Student: What surface does this minibinder cover on its target, a 2Fe-2S ferredoxin-type domain-containing protein from Vibrio? I have the two starting sequences.
Target: MTVELVVNNKTNMVTKGESISDKAHSIEGAEFSCLKGKCGRCLVEVINGELGHLSNSELEFLKLMGLATDGKYRLLCQGIAKSNAVVRKF
Starting binder: SKKEKKLKRKVKKIVKKRIKKMKKRGYSPEELADNKKLLIRALGKQYPELAEAVAQLEQEQQQQ

Tutor: It covers a greasy patch with a polar rim. The target's Phe61, Leu64 and Met65 lie on a helix, Leu43 on a strand, and Leu67 and Phe90 in loops. Around them are exposed backbone at Lys38, Cys39 and Gly66, and charged side chains at Glu60 and Arg41. The binder lays its first two helices here: Met22 on helix 1 and Leu38, Leu39 and Ala42 on helix 2 meet the greasy part, while Arg18, Tyr27, Arg41 and Gln46 hydrogen-bond to target backbone. Every binding call below is read from predicted structures; nobody has measured any of them. The starting binder is our first reference.

Student: Binder Asp34, on helix 2, forms a salt bridge with target Arg41. What's the predicted verdict on Asp34Gln?

Tutor: Indifferent: no real change expected. Gln34 has no charge, so the salt bridge goes, leaving light contact with the target's Gly40 and Arg41. That bridge seems to add little here. The reference stays.

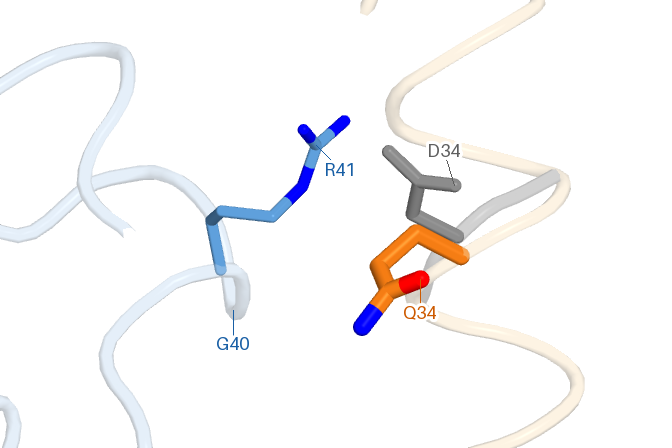
Binder Asp34Gln near target Gly40 and Arg41, with the old side chain gray, the new one orange and the target's residues blue. The close-ups each come from a single predicted structure, whose polar contacts are dashed; the text goes by what most predictions agree on, which may be fewer bonds.

Student: Claim: the variant with Gly26Glu, in the loop, and Asn35Tyr, on helix 2, is a better binder than the reference. Agree or disagree?

Tutor: Disagree; the prediction has it about equal. Asn35 rests on target Met65. Tyr35 reaches further, to Lys38, Cys39, Phe61 and Met65, and hydrogen-bonds to backbone at Lys38 and Cys39. Residue 26 only grazes Lys38 either way. Binder Gln46 loses its hydrogen bond to Gly66, which may offset the gains. The reference is unchanged.

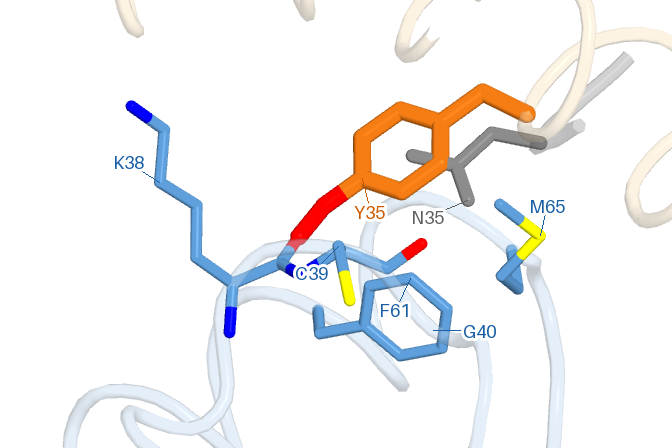
Binder Asn35Tyr beside target Lys38, Cys39, Gly40, Phe61 and Met65.

Student: Now Asn35Trp alone. Sort it into one of three bins: stronger binder, weaker binder, or no change.

Tutor: No change, by prediction. Trp35 covers target Phe61, Leu64 and Met65 and hydrogen-bonds to the backbone of Lys38. Meanwhile binder Lys21, Met22 and Arg25 on helix 1 each lose a contact, so the large ring may simply trade one set of contacts for another. We keep the same reference.

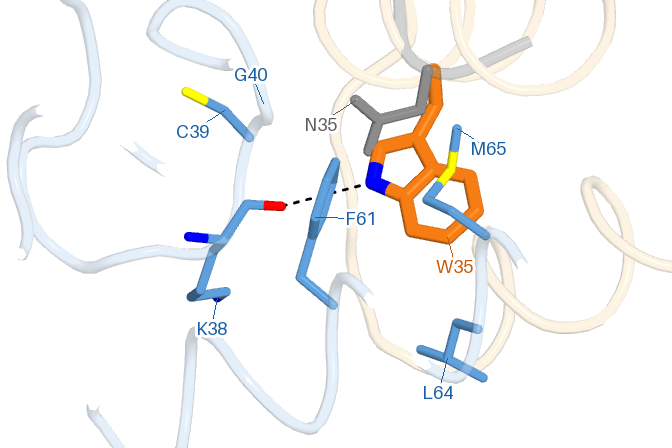
Binder Asn35Trp beside target Lys38, Cys39, Gly40, Phe61, Leu64 and Met65.

Student: Would Arg18Ala, on helix 1, together with Arg41Lys, on helix 2, make the binder better?

Tutor: Probably not; it looks unchanged. Ala18 is too short to keep Arg18's hydrogen bond to the backbone of target Met65. Lys41 keeps both of Arg41's contacts with Phe90, a hydrogen bond to its backbone and packing, as a long, positively charged side chain plausibly can. The pair is not adopted.

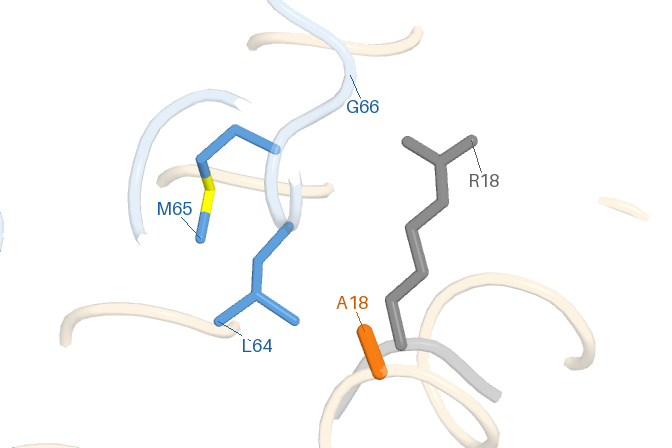
Binder Arg18Ala near target Leu64, Met65 and Gly66.

Student: I would like to ask, if you don't mind, whether Val15Ala, on helix 1, with Glu31Phe, at the start of helix 2, is bad news for the predicted binding.

Tutor: No, it's good news: stronger binding is predicted. Residue 15 has no lasting target contact before or after. Glu31 only brushes Cys34, Lys38 and Cys39, whereas Phe31 packs against target Leu64, and an aromatic ring plausibly suits that greasy neighbor better than a charge does. Still, the two were not tested apart. Both replacements enter the reference.

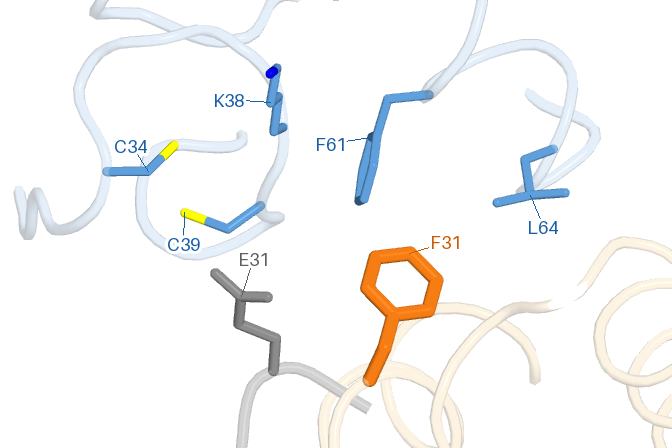
Binder Glu31Phe near target Cys34, Lys38, Cys39, Phe61 and Leu64.

Student: In this reference, binder Arg18 lightly touches target Met65 and Gly66, and Lys45 on helix 2 lies against Leu67, Tyr73 and Phe90. What's the binding verdict on Arg18His with Lys45Tyr?

Tutor: Unfavorable: weaker binding is predicted. His18 gains a hydrogen bond to the backbone of Leu64, but Tyr45 keeps only Phe90. The narrower contact at 45 may be the cost, though the pair hides each share. Neither replacement is kept.

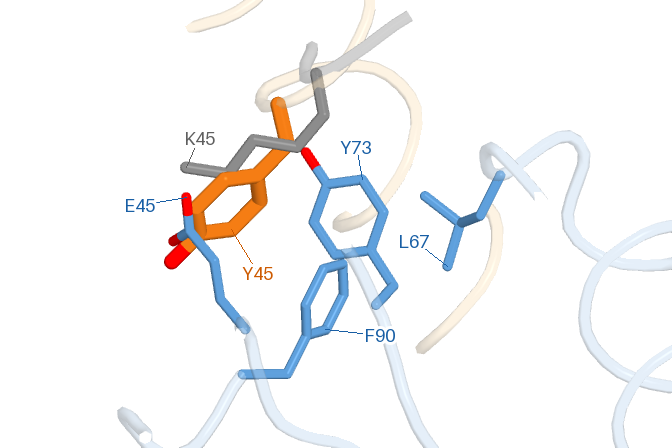
Binder Lys45Tyr near target Glu45, Leu67, Tyr73 and Phe90.

Student: Claim: the variant with Arg25Lys, on helix 1, and Ala42Leu, on helix 2, is a better binder than the reference. Agree or disagree?

Tutor: Disagree; it is predicted to bind worse. That is surprising from the contacts alone. Lys25 gains a salt bridge with target Glu60, and Leu42 adds Leu43 and Phe90 to Ala42's Met65 and Leu67. However, Phe31 loses Leu64. Perhaps the bulkier Leu42 crowds the interface, but the pair leaves that open. The reference holds.

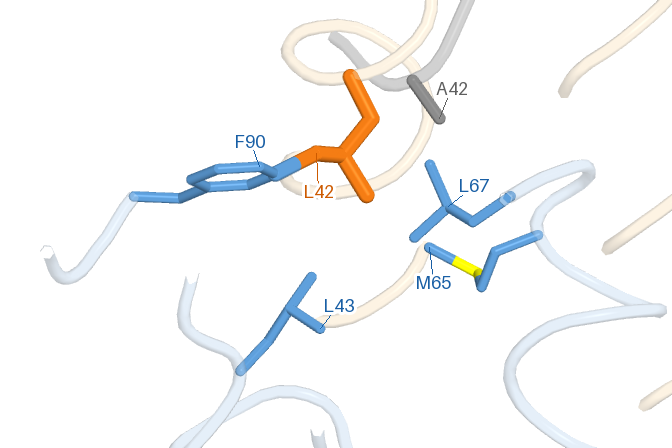
Binder Ala42Leu beside target Leu43, Met65, Leu67 and Phe90.

Student: Next come two on helix 2, Asn35Phe and Arg41Ile. Stronger binder, weaker binder, or no change?

Tutor: Weaker binder, by prediction. Phe35 adds target Leu64 and Met65 to Asn35's contact with Phe61. Ile41 still packs on Phe90 but, having no polar group, loses the hydrogen bond to its backbone. That loss may matter, though the two changes can't be separated. Both are dropped.

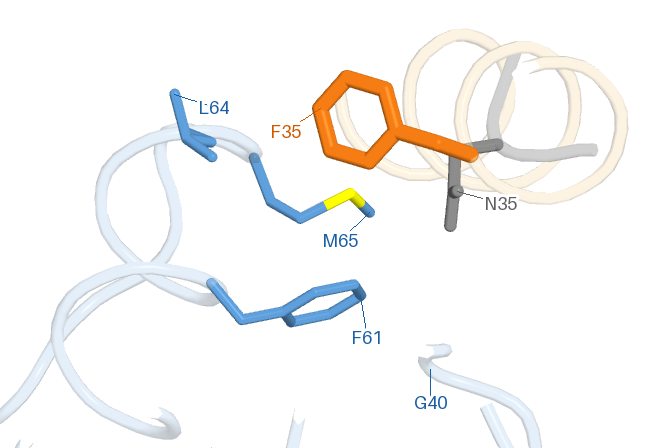
Binder Asn35Phe near target Gly40, Phe61, Leu64 and Met65.

Student: Would a small polar side chain at 42, Ala42Ser, make the binder better?

Tutor: Probably not; it looks worse in the prediction. Ser42 gains a hydrogen bond to the backbone of target Met65 and stays on Leu67, but no longer packs against Met65. A polar group may simply fit this greasy spot less well than Ala42 does. Ala42 stays.

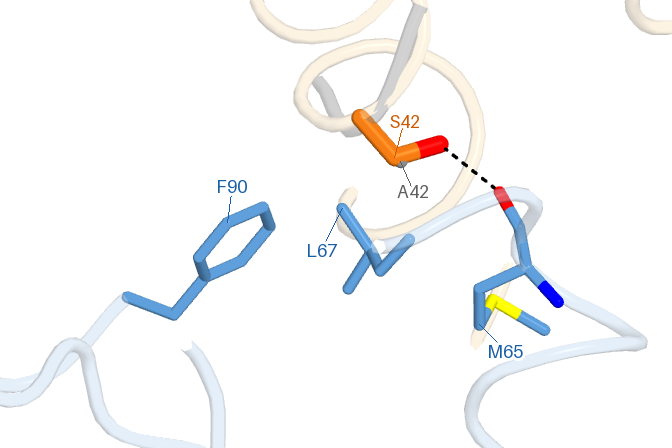
Binder Ala42Ser beside target Met65, Leu67 and Phe90.

Student: I would like to ask whether Leu38Val, in the middle of helix 2, is bad news for the predicted binding.

Tutor: No, good news again: the prediction favors it. Leu38 packs on target Gly40, Leu43 and Phe90. Val38 gives up Gly40, keeps the other two and adds Met65, while Phe31 also gains Met65. A smaller greasy side chain may let the neighbors settle closer. As the only change, Val38 earns the credit and joins the reference.

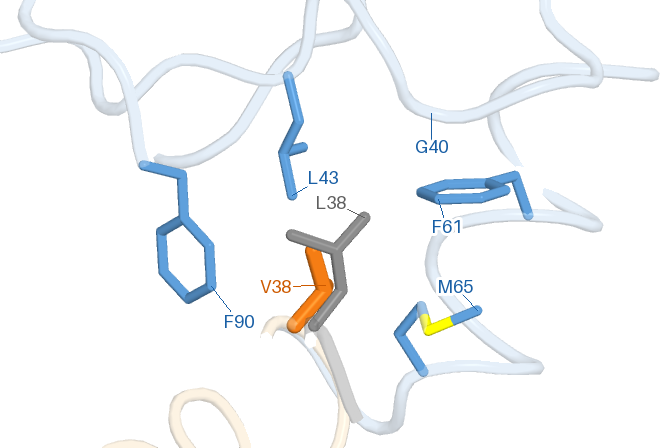
Binder Leu38Val near target Gly40, Leu43, Phe61, Met65 and Phe90.

Student: What's the verdict on Tyr27Phe, in the loop, with Val38Leu, which restores the earlier residue?

Tutor: Unfavorable: much weaker binding is predicted. Phe27 still packs on target Leu64, as Tyr27 does. Leu38 returns to Gly40 and Phe90, without Leu43 or Met65, and Phe31 loses both Leu64 and Met65. This agrees with the preference for Val38, but the share due to Phe27 is unknown. The reference keeps Tyr27 and Val38.

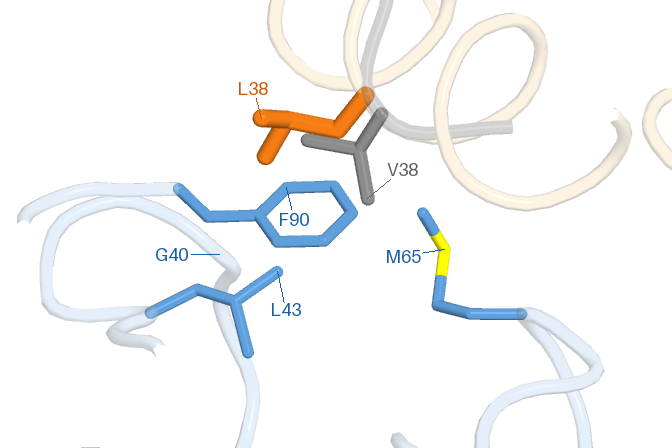
Binder Val38Leu near target Gly40, Leu43, Met65 and Phe90.

Student: Claim: the Arg18Leu variant, changed only on helix 1, is a better binder than the reference. Agree or disagree?

Tutor: Disagree; it is predicted to bind far worse. Arg18 only grazes target Met65 and Gly66, and Leu18 has no lasting contact. So small a loss doesn't explain so large a drop. Arg18 remains.

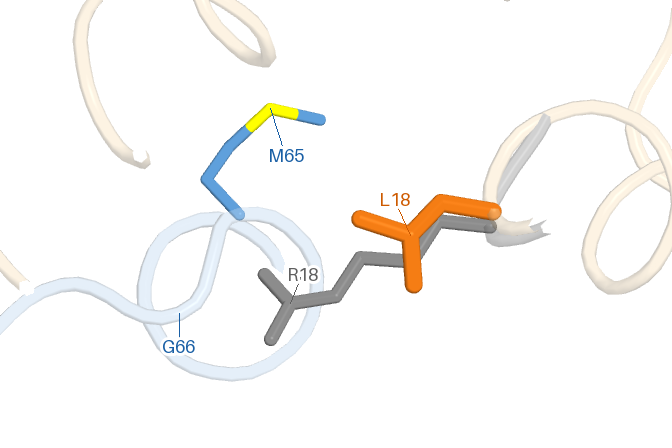
Binder Arg18Leu near target Met65 and Gly66.

Student: Sort Arg18Ile with Met22Leu, both on helix 1: stronger, weaker, or no change?

Tutor: Weaker, and by a wide margin in the prediction. Ile18 makes no lasting contact, and Leu22 merely brushes target Leu64, where Met22 packs. Val38 also loses Leu43. The shorter Leu22 may reach less well, but the blame can't be divided. The reference stands.

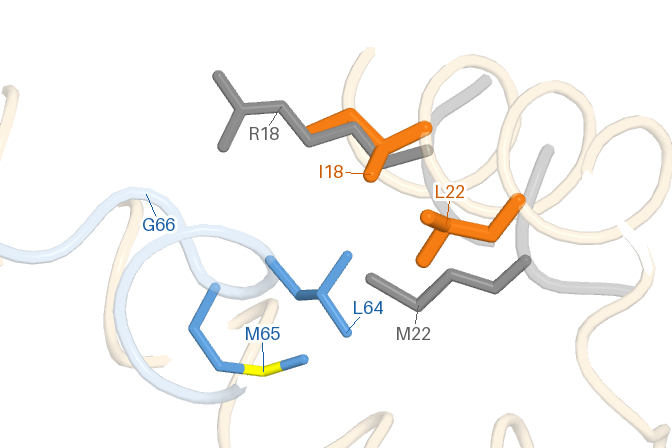
Binder Arg18Ile and Met22Leu near target Leu64, Met65 and Gly66.

Student: Asn35 now hydrogen-bonds to the backbone of target Cys39 and packs on Phe61 and Met65. Would Asn35Gln, with Arg18Ile, make the binder better?

Tutor: Probably not; it looks far worse. The model can't place this variant reliably on the target, so there are no new contacts to interpret. Gln35 is polar like Asn35 but longer, and its effect can't be told from that of Ile18. Neither is carried forward.

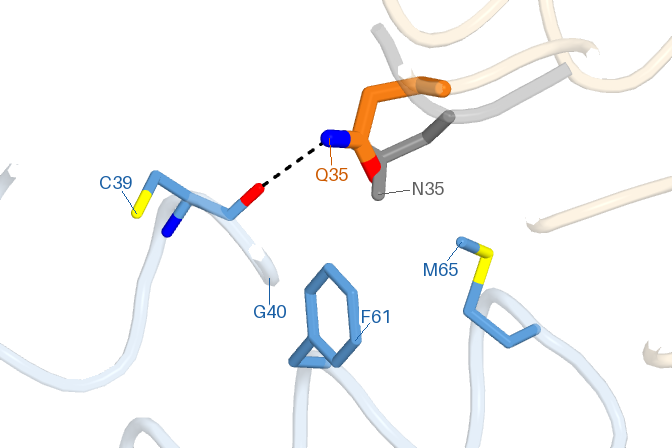
Binder Asn35Gln near target Cys39, Gly40, Phe61 and Met65.

Student: May I ask whether Asn35Lys with Arg41Pro, both on helix 2, is bad news for the predicted binding?

Tutor: Yes, very bad news. Again the model finds no dependable placement. Proline commonly disrupts the middle of a helix, so Pro41 is a plausible culprit, but Lys35 changes too. The reference retains Asn35 and Arg41.

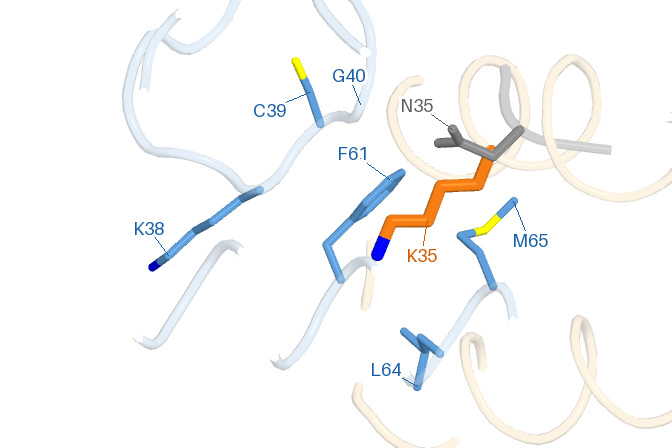
Binder Asn35Lys near target Lys38, Cys39, Gly40, Phe61, Leu64 and Met65.

Student: What's the predicted verdict on Asp34Ala with Lys45Glu, both on helix 2?

Tutor: Unfavorable: weaker binding. Ala34 loses the salt bridge with target Arg41. Glu45 gains one with target Lys72, plus a hydrogen bond to Tyr73 and packing on Leu67 and Tyr73, but gives up Phe90. Those new polar contacts evidently don't make up for whatever is lost. The pair is set aside.

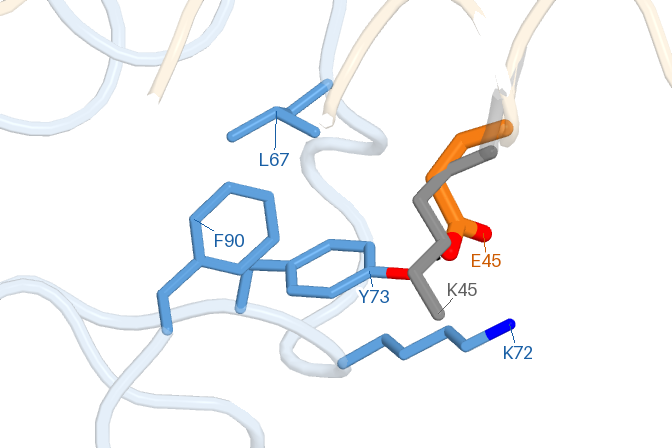
Binder Lys45Glu near target Leu67, Lys72, Tyr73 and Phe90.

Student: Claim: Asn35Ile, on its own, gives a better binder than the reference. Agree or disagree?

Tutor: Disagree; weaker binding is predicted. Ile35 can't make the side-chain hydrogen bond to the backbone of target Cys39, and it keeps only packing there. Phe31 also loses Phe61, Leu64 and Met65, despite new contacts from Met22 and Arg25. Asn35 stays.

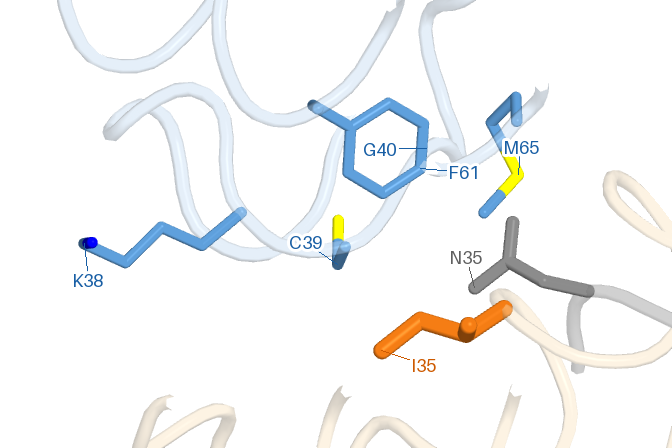
Binder Asn35Ile near target Lys38, Cys39, Gly40, Phe61 and Met65.

Student: Which bin for Asp34Ser, on helix 2, with Gln62Ala, on helix 3: stronger, weaker, or no change?

Tutor: Stronger binder, by prediction. The contacts don't say why: Ser34 loses the salt bridge with target Arg41 and only skims Cys39, while residue 62 touches nothing before or after. The gain belongs to the pair, and both enter the reference.

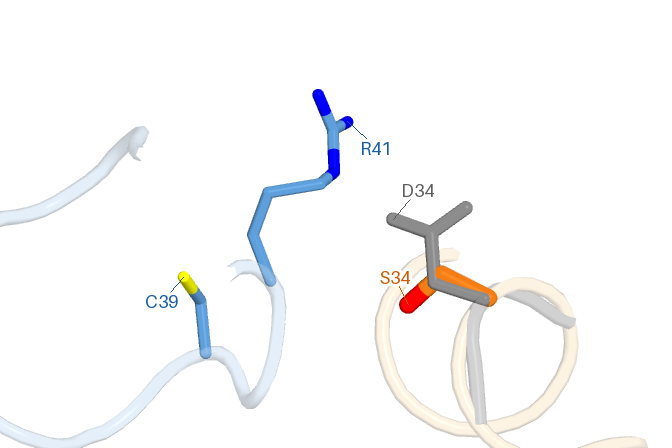
Binder Asp34Ser near target Cys39 and Arg41.

Student: Would Lys21Arg, on helix 1, make the binder better?

Tutor: Probably not; it looks unchanged. Neither side chain has a lasting target contact in this reference, and both are positively charged, so a flat prediction is unsurprising. Lys21 stays.

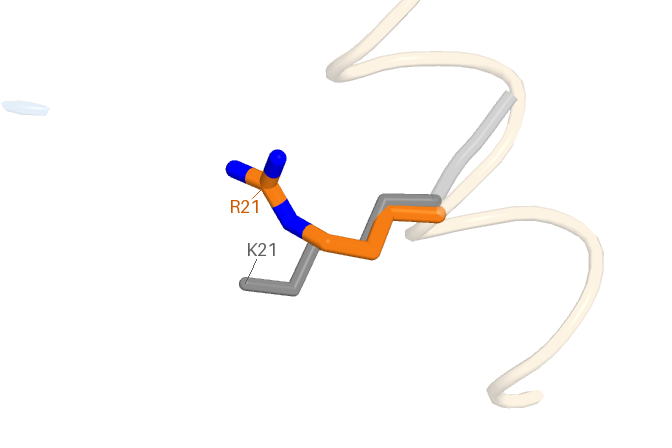
Binder Lys21Arg, with no target residue close enough to be drawn.

Student: So which design comes out on top?

Tutor: The last reference, carrying Val15Ala, Glu31Phe, Leu38Val, Asp34Ser and Gln62Ala. It is predicted to bind much more strongly than the start.
Final binder: SKKEKKLKRKVKKIAKKRIKKMKKRGYSPEFLASNKKVLIRALGKQYPELAEAVAQLEQEQAQQ

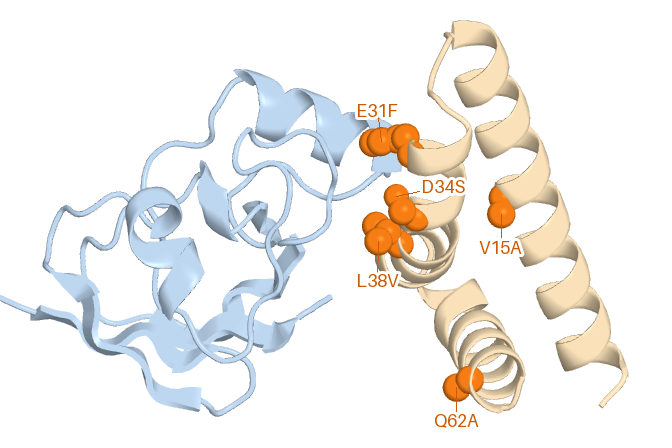
The whole final complex, with the target pale blue, the binder pale orange, and the side chains that differ from the start as orange spheres.

Student: What does this target want from a binder?

Tutor: The predictions favor a greasy core on helix 2. Phe31 covers target Cys39, Phe61, Leu64 and Met65, though it arrived with Val15Ala. Val38 suits Leu43, Met65 and Phe90 better than Leu38. Position 42 favors small, nonpolar Ala: Ser is worse alone, and Leu is worse alongside Arg25Lys.

Around that core, specific polar and charged side chains matter. Asn35 pairs a hydrogen bond to Cys39 with packing on Phe61 and Met65. Tyr and Trp there were neutral early on, but once Phe31 was in place every replacement tried looked worse, some of them in pairs. At 41, a long, positive side chain that reaches the backbone of Phe90 seems best; Ile and Pro appeared only in losing pairs. Lys45 also looks worth keeping, with the same caution.

Avoid Leu at 18, even though Arg18 hardly touches the target. And don't count on a salt bridge to target Arg41: losing it was neutral with Gln34 and accompanied a gain with Ser34.